# Designing a minibinder for the strand surface of a bacterial glyoxalase

This site on a bacterial glyoxalase poses a mixed chemical problem. A binder has to cover hydrophobic side chains on the target's strands and adjoining loops while accommodating the serines, glutamines and acidic residues around them.

Target sequence: MKKLFQTSSLVSVLNVSDYTVALTWYSAWLGEPDETPMDGMAEWRIADNAWLQLDATAETVKPSAAIIGVNNLAACRTALLEAGIAVGEIQDWEVVLSCDLHDPDGNQISLAQIISQQ

Starting binder, 90 residues: NPSADSSLAGPGSPAFAAFLFNQLNQEVLDNLARKYREARERGDEELAREHLRKYRAVERAIDRRLGERGMPRTIAEVKAFYRELLALVN

Computed backbone of the complex, before any changes:
């Protein structure tokens, strides 16, 4: 099966209820937003052609999730804790290390470090 | 709803298993492609052919796994398949 068209980027949209609260939470580990497209919306470029968007403009908030790959999960977790972000324990599945964050609205961020056996 | 978060994208979810499956498979294929290129650059045609053969075998194993049993839904299923791939390349 052939890809029918080319794509160039992805934006993962996370709906939040209180923009200021959520912005503070995400900025604590992502830094200042890379873009602020409009009031109640912020975006961070988390990888080449991949963006995470905070969106407070939606009428209803239904929690969603993102999986973000990292190169050194232990270092990421330490940095998150130092920034005051609650983060789960590192779960060791041999081929992957993972830990979970939950933003103020229950959106889940799963950080994952692939452990190559090569 | 924070109480449902493990079913969304946590390590117990099918989404996480699918992510892991694709990542590990790509790393195996990328490593073989790199070894193939290095062998070709050295003029070691026998070794290059061996890496290409393994690359094709991994591609076929992935296609077979998906065609016969579908996408793994648990980390345990992904680990079992990854061990099969490692056996093909060692």
């Amino acid at each position: 099966m052939k890809k029918l068209f080319q794509t160039s980027s992805l934006v993962s949209v996370l709906n939040v209820s209180d923009y200021t609260v959520a912005l503070t939470w995400y900025s604590a580990w992502l830094g200042e937003p890379d873009e602020t497209p409009m009031d109640g919306m912020a975006e961070w470029r988390i990888a080449d052609n991949a963006w995470l968007q905070l969106d407070a403009t939606a009428e209803t908030v239904k929690p969603s999730a993102a999986i973000i790959g990292v190169n050194n999960l232990a270092a990421c977790r330490t940095a998150l804790l130092e920034a005051g972000i609650a983060v789960g324990e590192i779960q060791d599945w041999e081929v992957v290390l993972s830990c979970d964050l939950h933003d103020p609205d229950g959106n889940q961020i799963s950080l994952a470090q692939i452990i190559s056996q090569q | 709803n924070p109480s449902a978060d493990s079913s969304l994208a946590g390590p117990g979810s099918p989404a996480f298993a699918a992510f892991l499956f694709n990542q590990l498979n790509q790393e195996v294929l990328d490593n073989l492609a790199r070894k193939y290129r290095e062998a070709r650059e050295r003029g070691d045609e026998e070794l290059a052919r061996e890496h290409l053969r393994k690359y094709r075998a991994v591609e076929r194993a992935i296609d077979r796994r998906l065609g016969e049993r579908g996408m793994p839904r648990t980390i345990a299923e992904v680990k079992a398949f990854y061990r099969e791939l490692l056996a093909l390349v060692n």

Every structure and binding effect described here is computed, not measured. Target residues are labelled as such, and all others belong to the binder.

In the starting model, the binder's N-terminal loop lies against target S64, A65, I67 and W93. Helix 1 covers the strands with F16, F19, L20 and L24, while helix 3 meets the target loops around W93 and Q117. Each step modifies the best design so far and is judged against it.

## A9->V + F16->V + F19->M

Predicted affinity falls sharply with these three changes, and the binder has no reliable placement. Originally A9, F16 and F19 all touch target I67, and the A9 backbone hydrogen-bonds to target Q108 and S110. Valine may crowd position 9 or underfill position 16, but the effects cannot be separated.

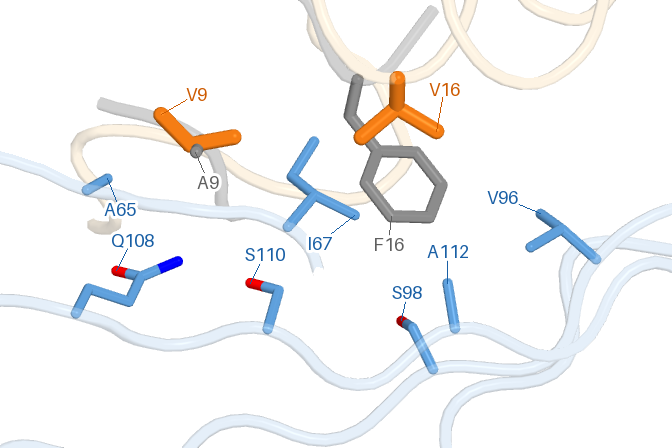
A9->V + F16->V near target I67, V96 and S110, with old side chains gray, new ones orange and target residues blue. These views use one predicted model apiece and draw its polar contacts as dashes; the text counts only contacts that most of the models share.

## E27->D

Shortening this helix 1 side chain makes the modelled interaction stronger. Glutamate only grazes target I114 and S116, whereas aspartate hydrogen-bonds to target S116. The charge is unchanged, so the shorter reach probably positions the carboxylate better. Although L86 loses contact with target Q117, the change is carried forward.

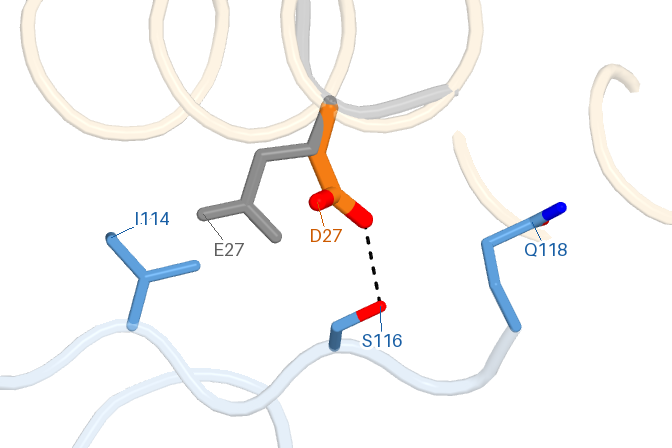
E27->D beside target I114, S116 and Q118.

## F19->W + Q23->E + V89->I

Together these raise predicted affinity, and all three are kept. In the preceding model F19 covers target I67 and A112; the larger tryptophan also reaches target I114. E23 retains glutamine's contact with that residue, and I89 in helix 3 rests against target Q118, which valine only brushes.

D27 also gains packing with target I114 and a hydrogen bond to target Q118. L86 regains target Q117, while L20 loses target V95. Fuller hydrophobic coverage is a plausible cause, though no single change can take the credit.

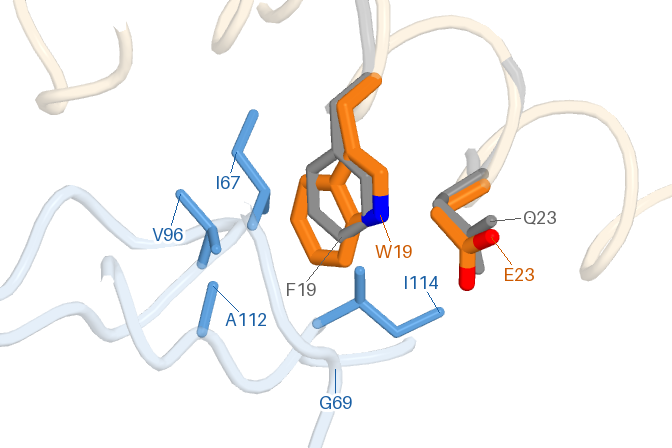
F19->W + Q23->E near target I67, A112 and I114.

## E41->A

Alanine here leaves predicted affinity about level and is not adopted. Neither side chain at this helix 1 position holds a target contact. I89 slips off target Q118 at no evident cost, suggesting that contact matters little.

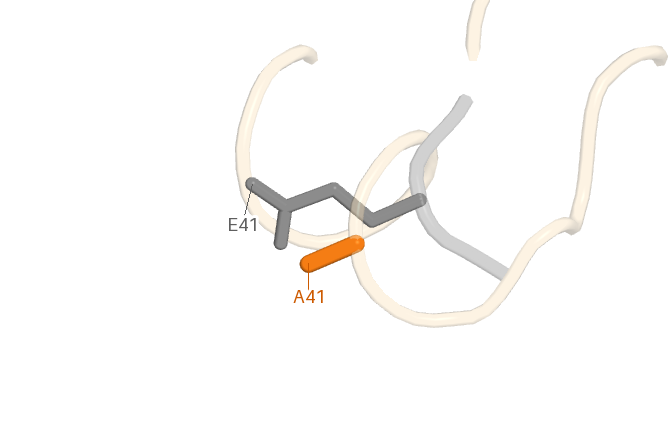
E41->A, with no target residue close enough to draw.

## R40->K + R69->K + R73->E

Replacing these three arginines strengthens the modelled interaction, giving a new best design so far. They sit in helix 1, helix 2 and a loop, respectively, and none engages the target steadily before or after. The binder's net charge becomes more negative, but the contacts do not explain the gain.

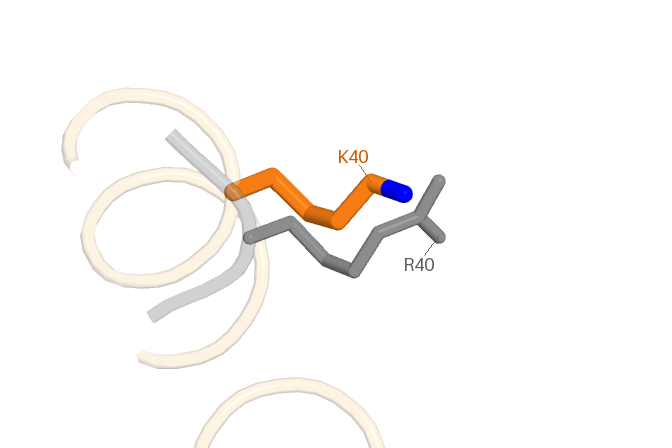
R40->K, with no target residue nearby.

## S6->D + K40->R + D63->E

The modelled interaction is essentially unchanged, so this set is left behind. D6 in the N-terminal loop skims target Q108, and positions 40 and 63 still lack steady contacts. A salt bridge appears between R83 and target E94 without a net benefit.

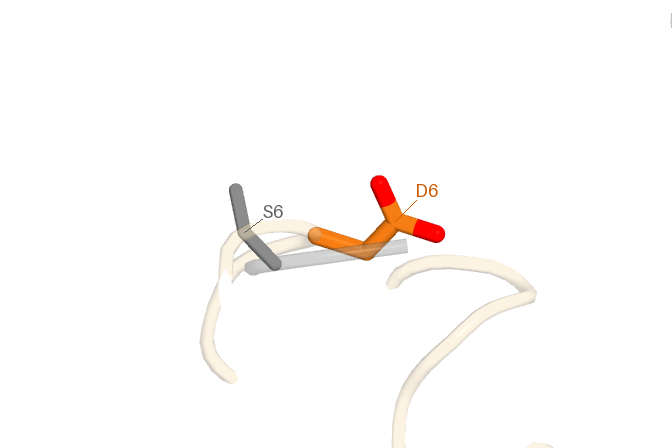
S6->D, with no target residue in drawing range.

## A9->K + P11->W + D27->S

This combination causes a large fall in predicted affinity and leaves the binding pose uncertain. It alters three contact points: A9 on target I67, P11 on target W93, and D27 bonded to target S116 and Q118. The bulkier loop residues may not fit, and serine may be too short to replace aspartate.

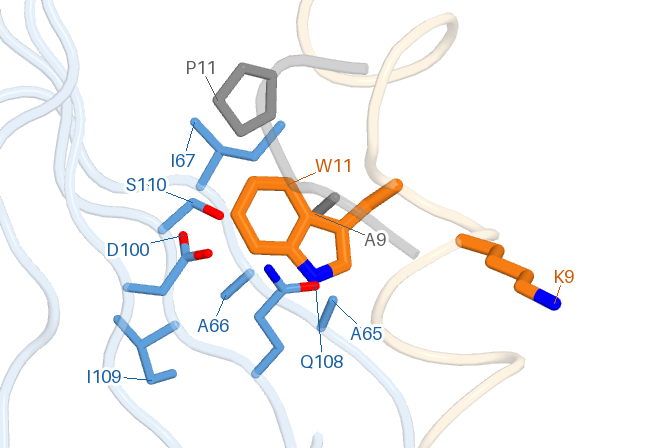
P11->W + A9->K laid onto the earlier design's pose, near target I67, Q108 and S110.

## L20->W

With tryptophan at position 20, the modelled interaction gets much weaker. Leucine in helix 1 sits against target V96, whereas the variant has no dependable pose. The likely reason is that a space suited to leucine cannot hold a rigid double ring.

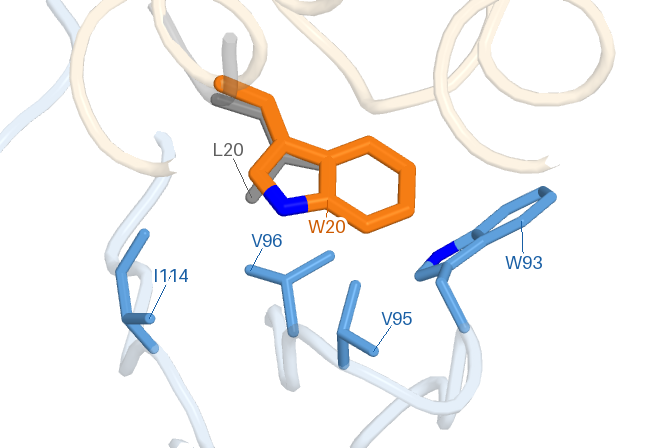
L20->W among target W93, V95, V96 and I114.

## G10->Y + W19->Y + I75->M

Predicted affinity drops steeply for this trio. Y10 loses glycine's light contacts with target D100, Q108 and S110. Y19 keeps target I67 and A112 but misses target I114, while M75 stays on target W93.

Elsewhere, F16 leaves target A112 and N31 loses its hydrogen bond to target Q118, although K79 gains one to the backbone of target W93. Reduced strand coverage and a loop deprived of glycine's flexibility could both contribute.

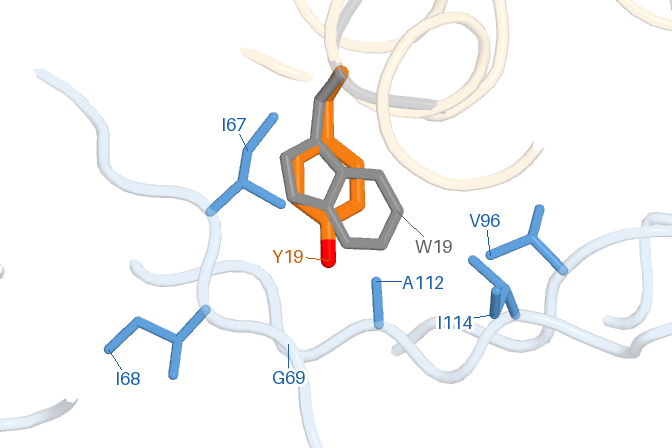
W19->Y over target I67, A112 and I114.

## K40->R

Restoring this arginine alone makes no appreciable difference to predicted affinity, and K40 stays. Neither residue has a lasting target contact, though the L8 backbone loses a hydrogen bond to target Q108. The earlier gain from replacing three arginines therefore probably owes more to position 69, position 73 or both.

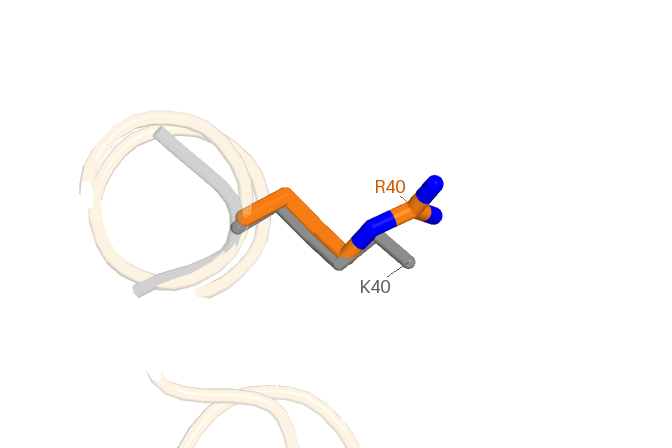
K40->R, too far from the target for any of its residues to appear.

## A4->H + G10->T + F16->N

The modelled interaction weakens greatly. F16 spans target I67, V96, S98 and A112, but the small, polar asparagine scarcely reaches even target I67. Neither H4 nor T10 holds a contact, and L8 loses target S64, A65 and Q108. Removing the aromatic ring is a likely cause, although disturbing the loop may matter too.

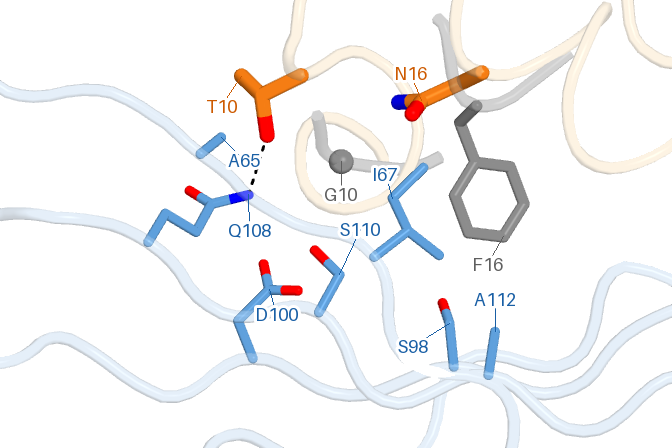
F16->N + G10->T near target I67, S98, Q108 and A112.

## L20->M + L24->F + D27->Y

These helix 1 changes send predicted affinity far down, and no trustworthy pose emerges. Beforehand, L20 meets target V96, L24 meets target V95 and I114, and D27 bonds to target S116 and Q118. Two new rings may overcrowd this face, and tyrosine also removes the hydrogen-bonding carboxylate.

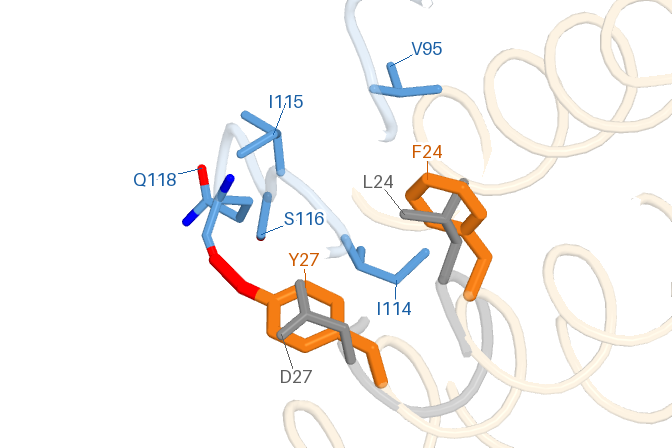
D27->Y + L24->F beside target V95, I114, S116 and Q118.

## D27->Q

Glutamine alone makes the modelled interaction far weaker. Aspartate's packing with target I114 and hydrogen bonds to target S116 and Q118 give way to glancing contacts, and L86 loses target Q117. New contacts of L8 with target P63 and L20 with target V95 do not compensate. Glutamate also trails aspartate, so side-chain length appears important here.

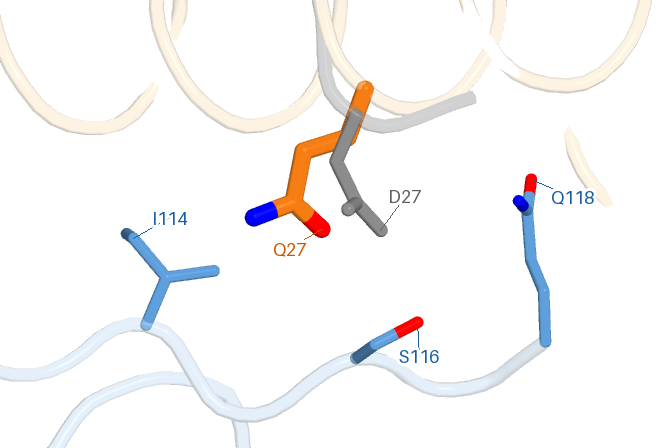
D27->Q next to target I114, S116 and Q118.

## A9->D + P11->R + K79->V

A large loss of predicted affinity follows, and the binder cannot be placed with confidence. Charged residues replace A9 and P11, which lie against hydrophobic target I67 and W93. Valine also cannot reproduce the salt bridge from K79 in helix 3 to target E94. Any of these could underlie the loss.

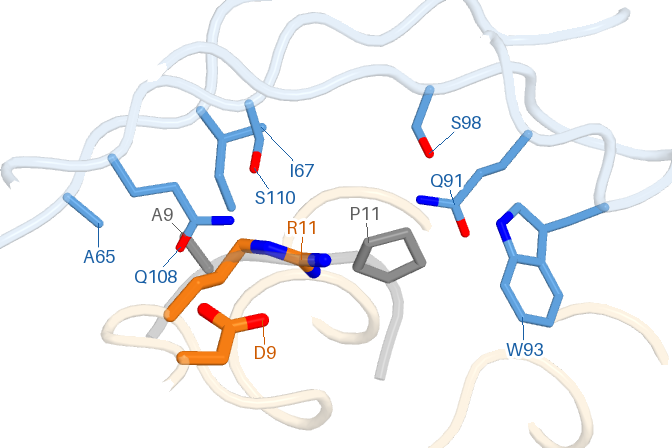
P11->R + A9->D laid onto the earlier design's pose, near target I67, W93 and Q108.

## A15->V

Predicted affinity holds roughly steady with valine, so alanine remains. Both residues only brush target I67 from helix 1, suggesting that the extra methyl groups bury little additional surface.

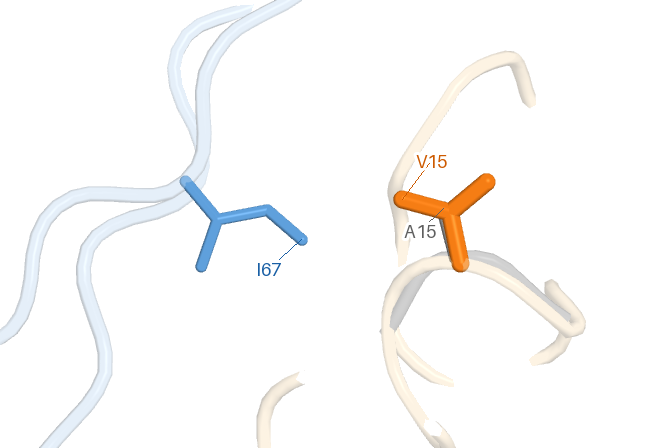
A15->V near target I67.

## V28->L

Leucine at this helix 1 position lowers predicted affinity. It settles against target Q118, which valine hardly reaches, but D27 loses a hydrogen bond to that same residue. The added packing seems to displace a more useful polar contact.

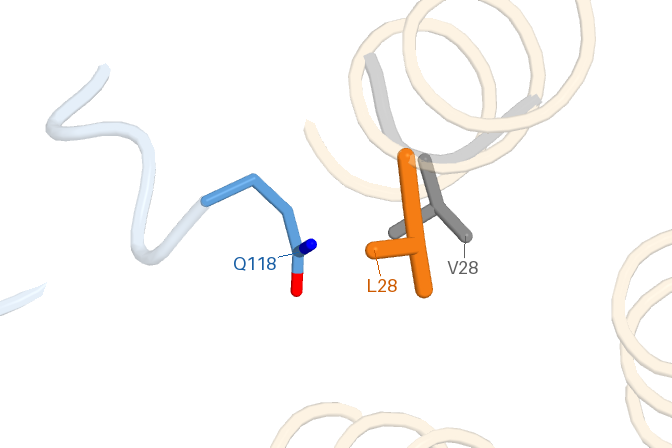
V28->L beside target Q118.

## The resulting design

The best design overall carries F19->W + Q23->E + E27->D + R40->K + R69->K + R73->E + V89->I. Its predicted affinity is far above that of the start, and its interface is modelled with confidence.

Final sequence: NPSADSSLAGPGSPAFAAWLFNELNQDVLDNLARKYREAKERGDEELAREHLRKYRAVERAIDRRLGEKGMPETIAEVKAFYRELLALIN

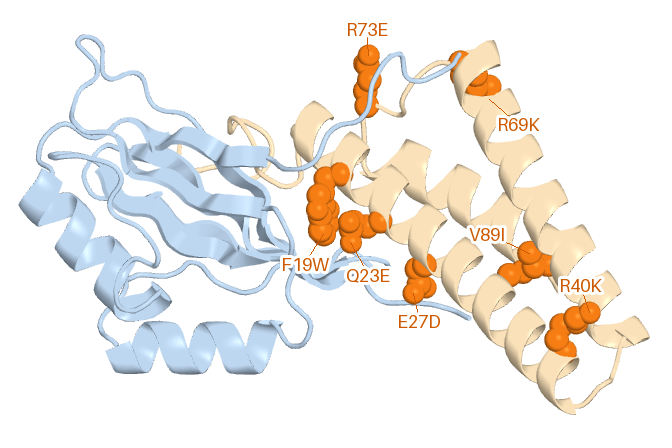
The whole final complex, with the target pale blue, the binder pale orange and side chains that differ from the start as orange spheres.

## What this target wants from a binder

The predictions favor a closely fitted hydrophobic face on helix 1. Aromatic F16 and W19 cover the strands around target I67 and A112, while L20 and L24 meet target V95, V96 and I114. Beside them, position 27 favors a short aspartate that hydrogen-bonds to target S116 and Q118, with N31 also bonding to the latter.

In the N-terminal loop, the favored models keep compact A9, G10 and P11, with backbone hydrogen bonds from that loop to target Q108 and S110. Helix 3 supplies hydrophobic I75 against target W93, positive K79 against target E94, and Y82 and L86 against target Q117.

Single changes argue against tryptophan at 20, longer side chains at 27 and leucine at 28. Combined changes argue, less directly, against shrinking the aromatics at 16 and 19 or adding bulk or charge at 9 to 11. The predictions favor added packing only where the existing hydrogen bonds survive.